# Fitting a minibinder to phosphoribosylpyrophosphate synthetase

How do you cover a greasy patch of protein without stranding the charges around it? That is the problem at this site on phosphoribosylpyrophosphate synthetase from Saprospirales. Strands and a helix present hydrophobic and aromatic side chains, while arginines and acidic residues nearby need water or a polar partner.

Target sequence: MKLSKYRTMVDALNKLSQKGYKNGFKLRDKFLESLGSGKKYRPEDLCIVEYHRFEGETNPSDMSVVFALRSKNGEKGTVVSSYGTYANMSLISFLDKVKIQDRTAVAGK

Starting binder, 94 residues: SEAERRRELLAFLRELEESLRRLKARAEAGNPNPSELYQNILLLKFQMEQAMSPEDRADAERRLAAMTRDVIGGSRPVADIAADLIDLVQELKQ

Computed backbone of the complex, before any changes:
Amino acid sequence: MKLSKYRTMVDALNKLSQKGYKNGFKLRDKFLESLGSGKKYRPEDLCIVEYHRFEGETNPSDMSVVFALRSKNGEKGTVVSSYGTYANMSLISFLDKVKIQDRTAVAGK
Amino acid sequence: SEAERRRELLAFLRELEESLRRLKARAEAGNPNPSELYQNILLLKFQMEQAMSPEDRADAERRLAAMTRDVIGGSRPVADIAADLIDLVQELKQ
């Protein structure tokens, strides 16, 4: 798990889509809603599988993180956290309550 | 292995420190970004959970929780909280 291994957010989203993370999630009040299924998830319903941090190419202060999420019912998707908006703080607070999955760097786990 | 996890943590900490110094400088220049700071706190928390035992990370986690409260509450300048986080990162690198 790194700040970013991909050169751009588009590259990361494309690679994540190849791994099954095809749909976006959007924060609605206290839930993340899948834009694919329409289902709403609480933090305890989700797990962060990986995340990737990017600085803006045109404006370095335009920072974002892509989170790859998996739900208890097996749905995969992504959410993007960008700086400088009220939604960013609410989303970051939501994600702060979400469990992160173990890294594959540990042998056998 | 523990050695591999430690190497990964150190690489992450070096990159995070650089990002935090740039974030701090932007805040000092009048462009504070509390969301970016909170996000960096969150990423460090995740990295420590994956790389350190609960016993080894307990003090750092308490300090991160305090910084989180300060960021969310808007009670301290972003630059000052970033400086505290940089200090923690430097301690973790040792």

The binder's second helix makes most of the contacts. Its Tyr38 and Leu42 meet the target's helix, and its Gln39, Leu43 and Phe46 lie against the strands. The first helix adds salt bridges and touches target Leu3.

Each trial mutates the incumbent, the best binder so far. None of these binders has been made or tested, so every structure and binding effect here is a prediction.

## Trial 1: serine 35 to alanine, glutamine 39 to glutamate, leucine 43 to glycine

Predicted binding is weaker. In the incumbent, Ser35 touches target Met89, Gln39 hydrogen-bonds to target Ser81, and Leu43 rests on target Tyr51 and Arg53. The mutations remove a hydroxyl, add a charge and delete a side chain, but the variant cannot be placed reliably, so the cause stays open.

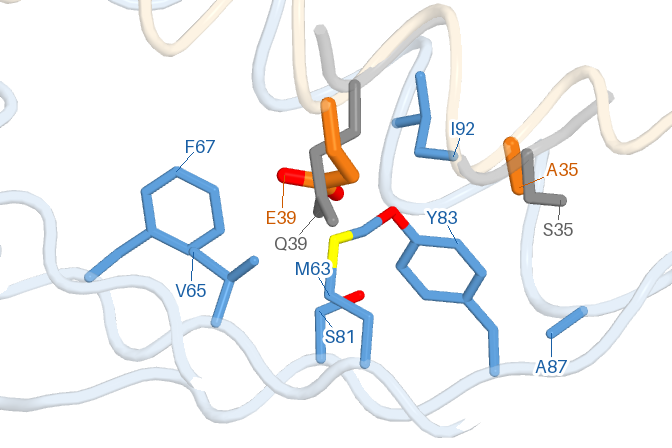
Glutamine 39 to glutamate and serine 35 to alanine, old side chains gray and new ones orange, with target Val65, Ser81 and Ala87 in blue. Throughout, dashed lines are the polar contacts of just the one model drawn; the text counts only contacts that most of the models share.

## Trial 2: glutamate 8 to tyrosine, asparagine 40 to tryptophan, leucine 42 to tryptophan

Predicted affinity is much lower, and no dependable complex emerges. Glu8 normally pairs with target Arg103, Asn40 hydrogen-bonds to target Arg53, and Leu42 fits against target Leu95 and Asp96. Large rings may crowd these places while sacrificing polar partners.

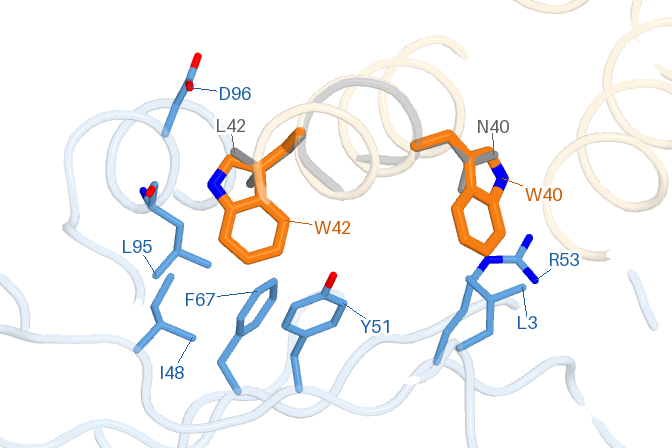
Leucine 42 and asparagine 40 to tryptophan, overlaid on the incumbent's pose near target Arg53, Leu95 and Asp96.

## Trial 3: leucine 16 to phenylalanine, serine 19 to threonine, phenylalanine 46 to tyrosine

These modest changes give much weaker predicted binding. Leu16 has no consistent target contact, Ser19 hydrogen-bonds to target Arg53, and Phe46 sits among target Ile48, Tyr51 and Ile100. Burying a hydroxyl there could be costly, though the variant's placement is too uncertain to tell.

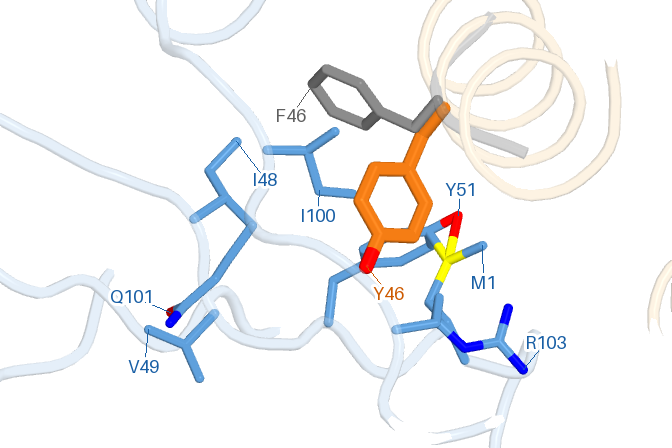
Phenylalanine 46 to tyrosine, overlaid on the incumbent's pose among target Ile48, Tyr51 and Ile100.

## Trial 4: phenylalanine 12 to leucine, serine 35 to proline, leucine 43 to phenylalanine

The variant has far lower predicted affinity. The original residues touch target Leu3, Met89 and Tyr51, respectively, and the new contacts cannot be assigned. Proline may constrain the start of the second helix awkwardly, or the reshaped hydrophobic side chains may fit poorly.

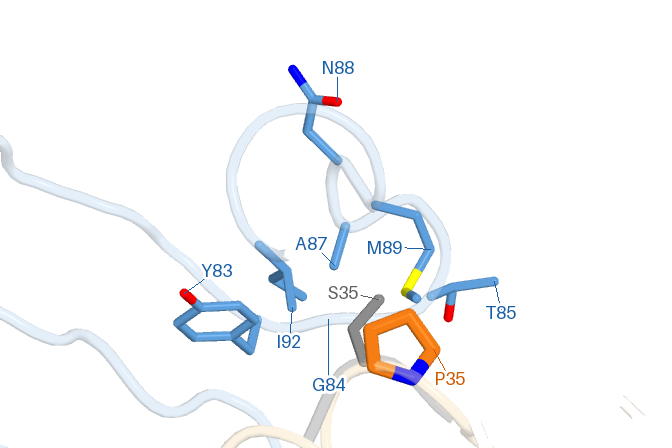
Serine 35 to proline, beside target Ala87, Met89 and Ile92.

## Trial 5: tyrosine 38 to leucine, glutamine 39 to phenylalanine, asparagine 40 to glutamine

Binding is predicted to be weaker. Leu38 keeps target Ile92 but gives up tyrosine's contacts with target Met89, Ser93 and Asp96. Phe39 nestles among target Val65, Phe67, Tyr83 and Ile92, losing the hydrogen bond to target Ser81, while Gln40 still bonds to target Arg53.

Elsewhere, binder Phe12, Ser19 and Gln50 lose contacts. The new aromatic packing apparently cannot repay these scattered losses.

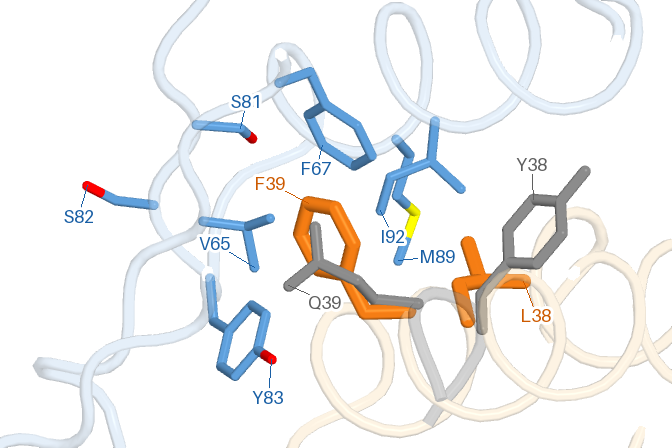
Glutamine 39 to phenylalanine and tyrosine 38 to leucine, with target Val65, Phe67, Tyr83 and Ile92.

## Trial 6: phenylalanine 12 to tyrosine, leucine 43 to tyrosine, lysine 45 to glutamate

Predicted affinity falls sharply, leaving no trustworthy structure. Lys45 ordinarily engages both the carboxylate and the backbone of target Asp96. Glutamate would put like charges together, a plausible penalty, although the tyrosines near target Leu3 and Tyr51 may also contribute.

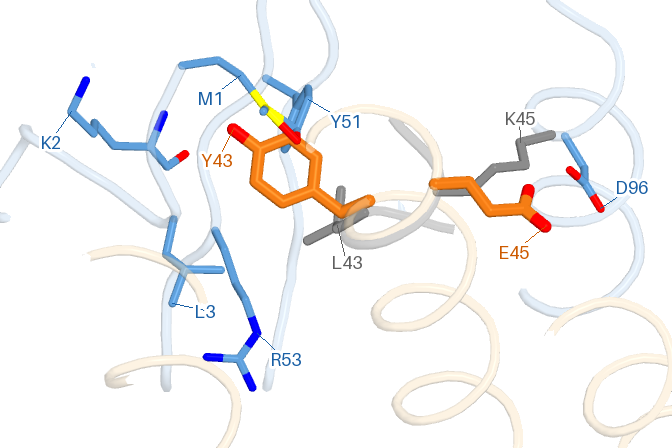
Leucine 43 to tyrosine and lysine 45 to glutamate, overlaid on the incumbent's pose near target Tyr51, Arg53 and Asp96.

## Trial 7: glutamate 8 to histidine, tyrosine 38 to valine, glutamine 47 to tyrosine

Here predicted binding is far weaker, and the binder's position is unresolved. Valine lacks the reach and hydroxyl that let Tyr38 cover target Met89 and bond to target Asp96. Histidine cannot reproduce Glu8's salt bridge, and Gln47, which only grazes target Tyr51, becomes bulkier. Any of these could matter.

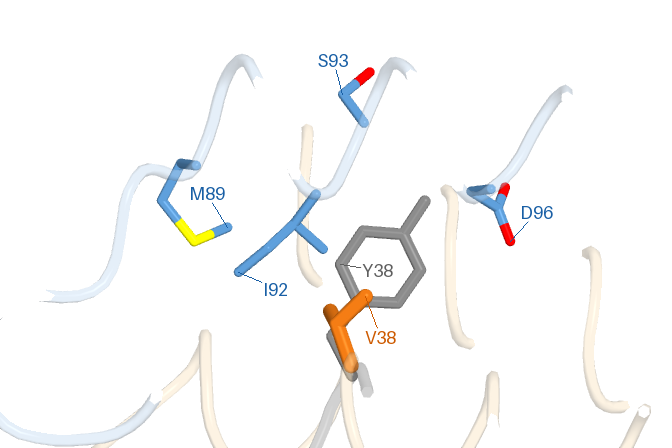
Tyrosine 38 to valine, facing target Met89, Ile92, Ser93 and Asp96.

## Trial 8: serine 1 to methionine, arginine 5 to alanine, leucine 42 to lysine

The result is much lower predicted affinity. Neither Ser1 nor Arg5 touches the target consistently, whereas Leu42 lies against target Leu95. Burying lysine's charge there is a reasonable suspect, but no reliable model of the variant confirms it.

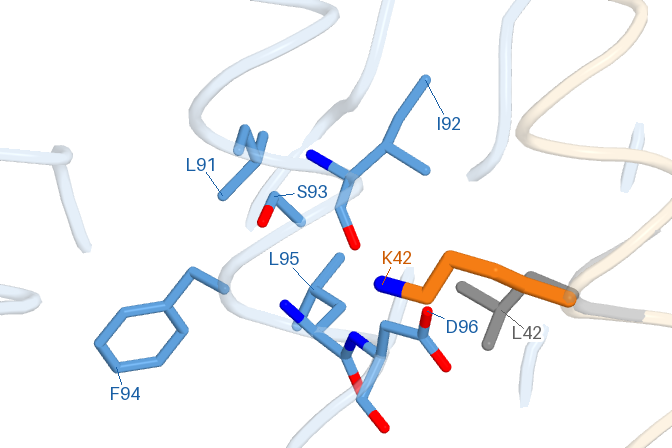
Leucine 42 to lysine, overlaid on the incumbent's pose beside target Leu95 and Asp96.

## Trial 9: arginine 5 to tyrosine, glutamate 36 to methionine, asparagine 40 to methionine

Predicted binding weakens greatly. Glu36 leans on target Met63, and Asn40 hydrogen-bonds to target Arg53. Methionine is a poor substitute for an amide as arginine's partner, which may account for some of the loss, though the new contacts are unknown.

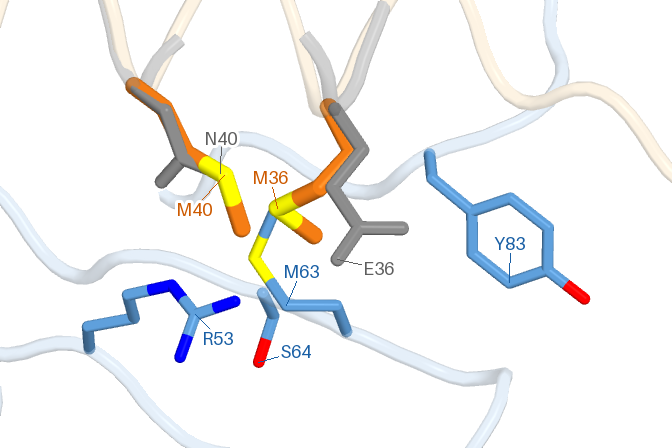
Glutamate 36 and asparagine 40 to methionine, overlaid on the incumbent's pose near target Arg53 and Met63.

## Trial 10: glutamate 8 to methionine, glutamate 15 to leucine, leucine 42 to tyrosine

Affinity is predicted to be far lower, with no convincing bound arrangement. The mutations remove the charge that pairs with target Arg103, alter a neighbor of target Leu3 and enlarge the residue against target Leu95. Every replacement of Leu42 so far accompanies a large loss, though never in isolation.

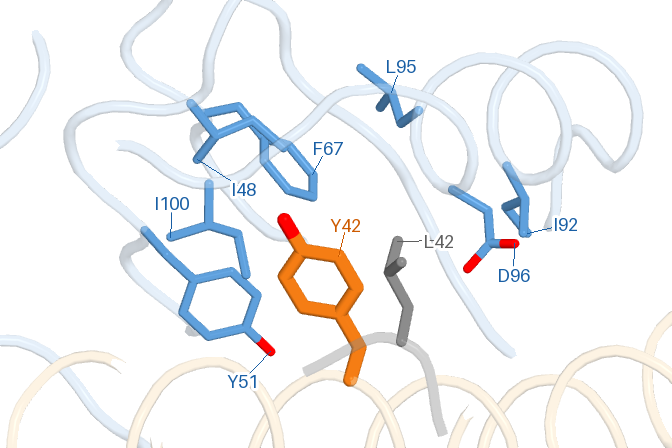
Leucine 42 to tyrosine, among target Phe67, Leu95 and Asp96.

## Trial 11: glutamate 15 to methionine, serine 19 to glutamine, asparagine 33 to glutamine

Predicted affinity is essentially unchanged. Met15 leaves target Leu3 and brushes target Arg53. The longer Gln19 trades a hydrogen bond with target Arg53 for one with target Glu55 and reaches target Met63, while loop position 33 remains peripheral. This edge seems to tolerate an exchange of partners. The starting design remains the incumbent.

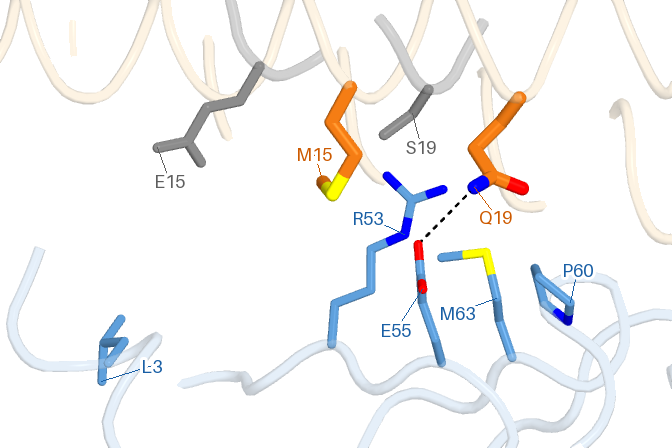
Serine 19 to glutamine and glutamate 15 to methionine, with target Leu3, Arg53, Glu55 and Met63.

## Trial 12: glutamate 8 to glutamine, phenylalanine 12 to methionine, tyrosine 38 to valine

Much weaker predicted binding follows, without a credible complex. The binder loses its charge opposite target Arg103, its ring on target Leu3 and its tyrosine along the target's helix. As in trial 7, valine 38 comes with the loss of Glu8, so their effects cannot be separated.

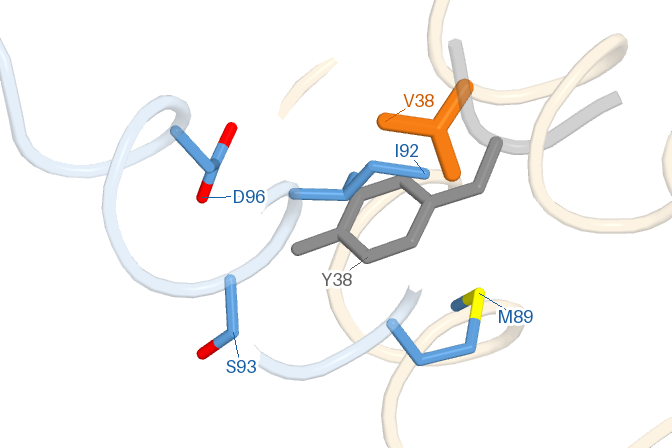
Tyrosine 38 to valine, alongside target Met89, Ile92 and Asp96.

## Trial 13: glutamate 36 to isoleucine, glutamine 39 to arginine, phenylalanine 46 to asparagine

Predicted affinity drops steeply. Glu36 and Gln39 both touch target Met63 in the incumbent, but the variant's geometry is uncertain. Arginine may be unwelcome beside hydrophobic target Val65, and asparagine probably cannot cover target Ile48 and Ile100 as Phe46 does.

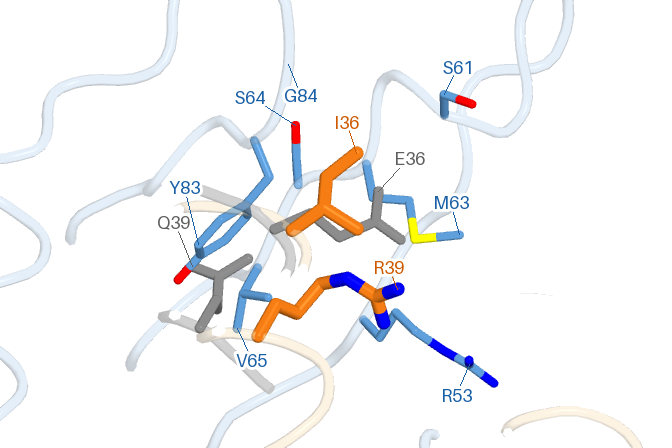
Glutamine 39 to arginine and glutamate 36 to isoleucine, near target Arg53, Met63 and Val65.

## Trial 14: tyrosine 38 to glutamine, leucine 43 to glycine, glutamate 49 to tyrosine

Predicted binding is much stronger, and all three mutations pass into the new incumbent. Gln38 covers less surface than tyrosine but retains target Ile92 and the hydrogen bond to target Asp96. Gly43 only skims target Tyr51. Where Glu49 hardly reaches target Ile100, Tyr49 lies against target Ile100 and Asp102, and its backbone hydrogen-bonds to that of target Arg103.

The whole binder shifts. Its Leu42, Lys45 and Phe46 gain target Phe67, Ile100 and Val49, respectively, while Glu8's salt bridge and some contacts with target Asp96 disappear. Removing leucine's bulk may let the helix settle as tyrosine engages the target's loop, but no single mutation can claim the gain.

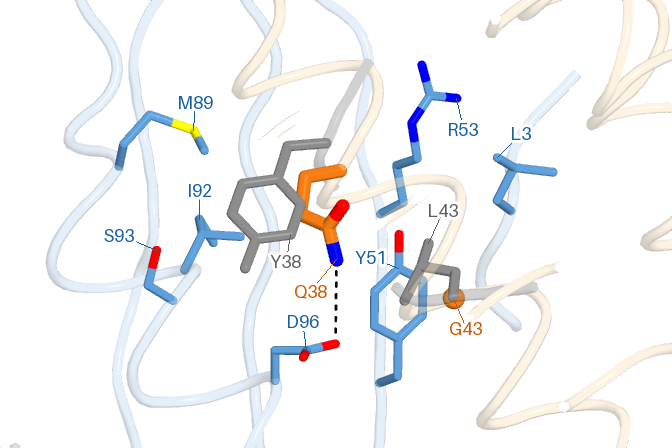
Tyrosine 38 to glutamine and leucine 43 to glycine, with target Tyr51, Arg53, Ile92 and Asp96.

## Trial 15: serine 35 to alanine, glutamine 47 to phenylalanine, isoleucine 72 to valine

Predicted binding stays about the same, and the incumbent stands. Phe47 and neighboring Phe46 pick up target Leu3, which binder Glu15 releases. Ala35 sits more loosely than serine on target Ala87 and Met89, Val72 in the third helix loses a faint contact with target Ser93, and Gln38 stops bonding to target Asp96. Gains and losses appear to cancel.

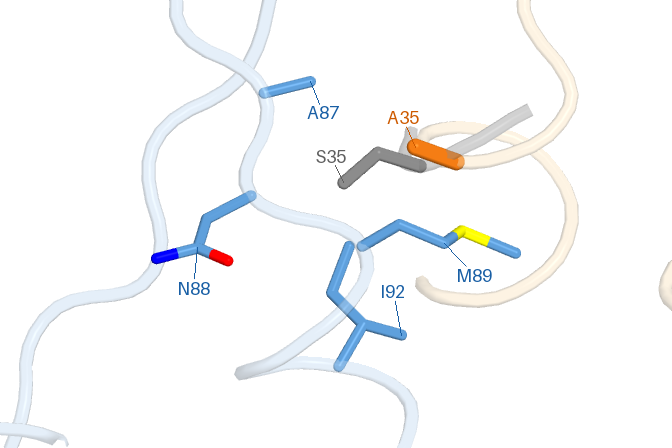
Serine 35 to alanine, beside target Ala87, Met89 and Ile92.

## Trial 16: lysine 45 to arginine, glutamine 50 to histidine, methionine 52 to lysine

This combination has far lower predicted affinity. Arg45 leaves target Ile100 for a salt bridge with target Asp96, and His50 hydrogen-bonds to target Arg103 instead of the backbone of target Gln101. Lys52 loses the bond that methionine's backbone makes to target Thr104.

Binder Tyr49 gains a bond to target Asp102 but loses its backbone pairing, and binder Arg57 lets go of target Asp102 and Thr104. A loosened grip on this loop probably outweighs the new polar contacts.

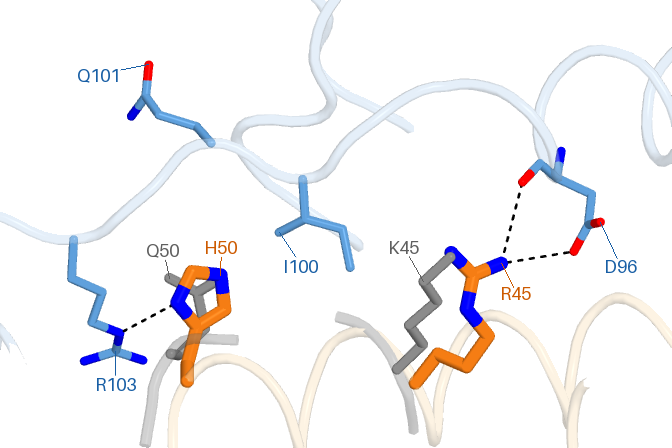
Glutamine 50 to histidine and lysine 45 to arginine, with target Asp96, Ile100, Gln101 and Arg103.

## Trial 17: glutamine 38 to threonine, phenylalanine 46 to tryptophan, tyrosine 49 to phenylalanine

Predicted binding is weaker than the incumbent's. Thr38 keeps target Ile92 but not the hydrogen bond to target Asp96. Trp46 bonds to the backbone of target Val49 while losing target Ile48, and Phe49 preserves tyrosine's contacts. This hints that the cost lies at position 38 or 46.

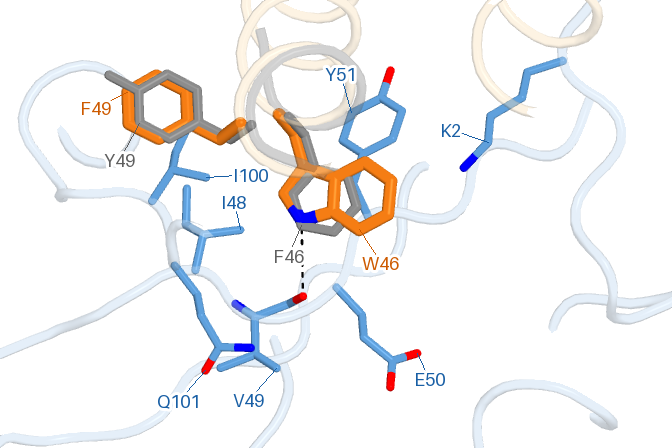
Phenylalanine 46 to tryptophan and tyrosine 49 to phenylalanine, near target Ile48, Val49 and Ile100.

## Trial 18: serine 35 to alanine, glutamine 39 to glutamate, isoleucine 72 to valine

Predicted affinity is higher, making this variant the incumbent. Ala35 and Val72 keep their predecessors' contacts. Glu39 gives up the bond to target Ser81, hydrogen-bonds to target Tyr51 and extends its packing to target Met63 and Tyr83. Binder Gln38 switches its hydrogen bond from target Asp96 to Ser93.

A carboxylate is a good acceptor for a tyrosine hydroxyl, and trial 15 carries the other two mutations without a gain. That suggests a role for Glu39 without isolating it. All the mutations from trial 1 are now present, so their value seems to depend on the surrounding sequence.

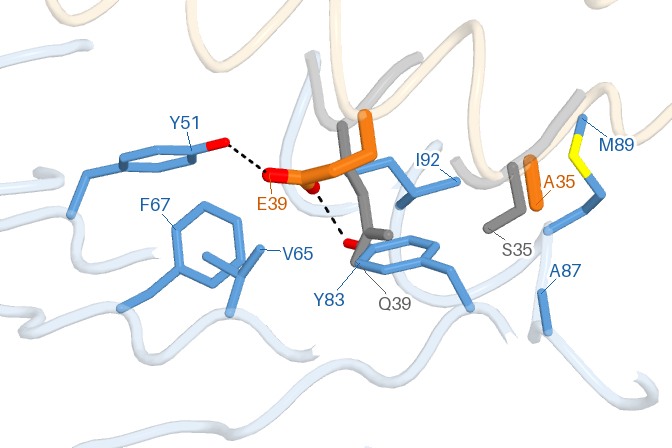
Glutamine 39 to glutamate and serine 35 to alanine, with target Tyr51, Val65, Tyr83 and Met89.

## Trial 19: alanine 35 to serine, glycine 43 to alanine, glutamine 47 to histidine

The mutations lower predicted affinity and are not kept. Ser35 retains target Met89 but loses target Ala87. Ala43 rests on target Tyr51, which glycine only skims, and His47 adds a light touch on target Leu3 as binder Glu15 loses it. The added methyl might hold the helix slightly away, but these small contact changes do not settle the cause.

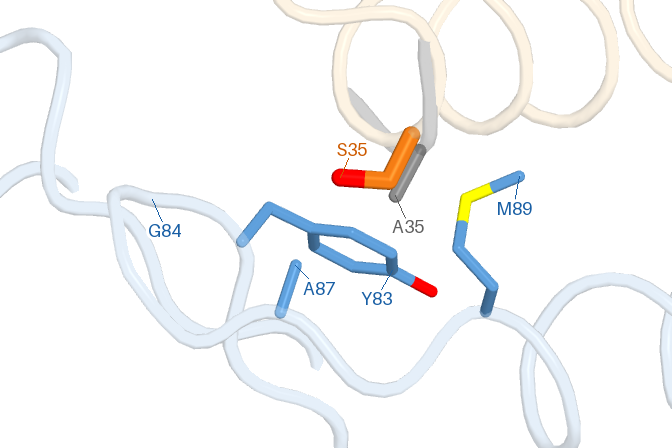
Alanine 35 to serine, beside target Tyr83, Ala87 and Met89.

## The final design

The best design comes from trial 18, with much stronger predicted binding than the start and a confidently modelled interface. It carries Gln38, Gly43 and Tyr49 from trial 14, plus Ala35, Glu39 and Val72.

Final sequence: SEAERRRELLAFLRELEESLRRLKARAEAGNPNPAELQENILGLKFQMYQAMSPEDRADAERRLAAMTRDVVGGSRPVADIAADLIDLVQELKQ

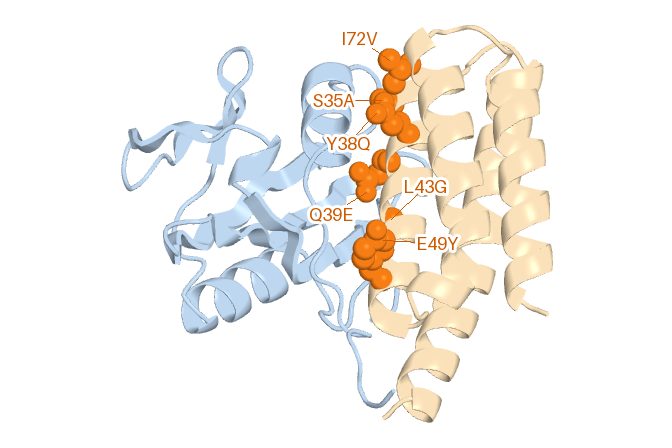
The whole final complex, target pale blue and binder pale orange, with side chains that differ from the start as orange spheres.

## What this target wants

The predictions favor a hydrophobic center on the binder's second helix, with Leu42 against target Phe67 and Leu95, and Phe46 among target Ile48, Tyr51 and Ile100. Beside it they favor side chains that both pack and hydrogen-bond: Gln38 along the target's helix and Glu39 at target Tyr51. Small residues at binder positions 35 and 43 suit this combination.

At the target's loop from Ile100 to Thr104, the favored arrangement has an aromatic ring at binder position 49, supported by Lys45, Gln50, Arg57 and the backbone of Met52. On the other flank, polar binder residues Ser19, Arg22 and Asn40 supply partners for target Arg53 and Glu55.

The predictions disfavor combinations with rings or a charge at binder position 42, replacements for Phe46 or Lys45, short or nonpolar residues at 38, or lost backbone bonds to the target's loop. Because the mutations always come in groups, these preferences are best applied together.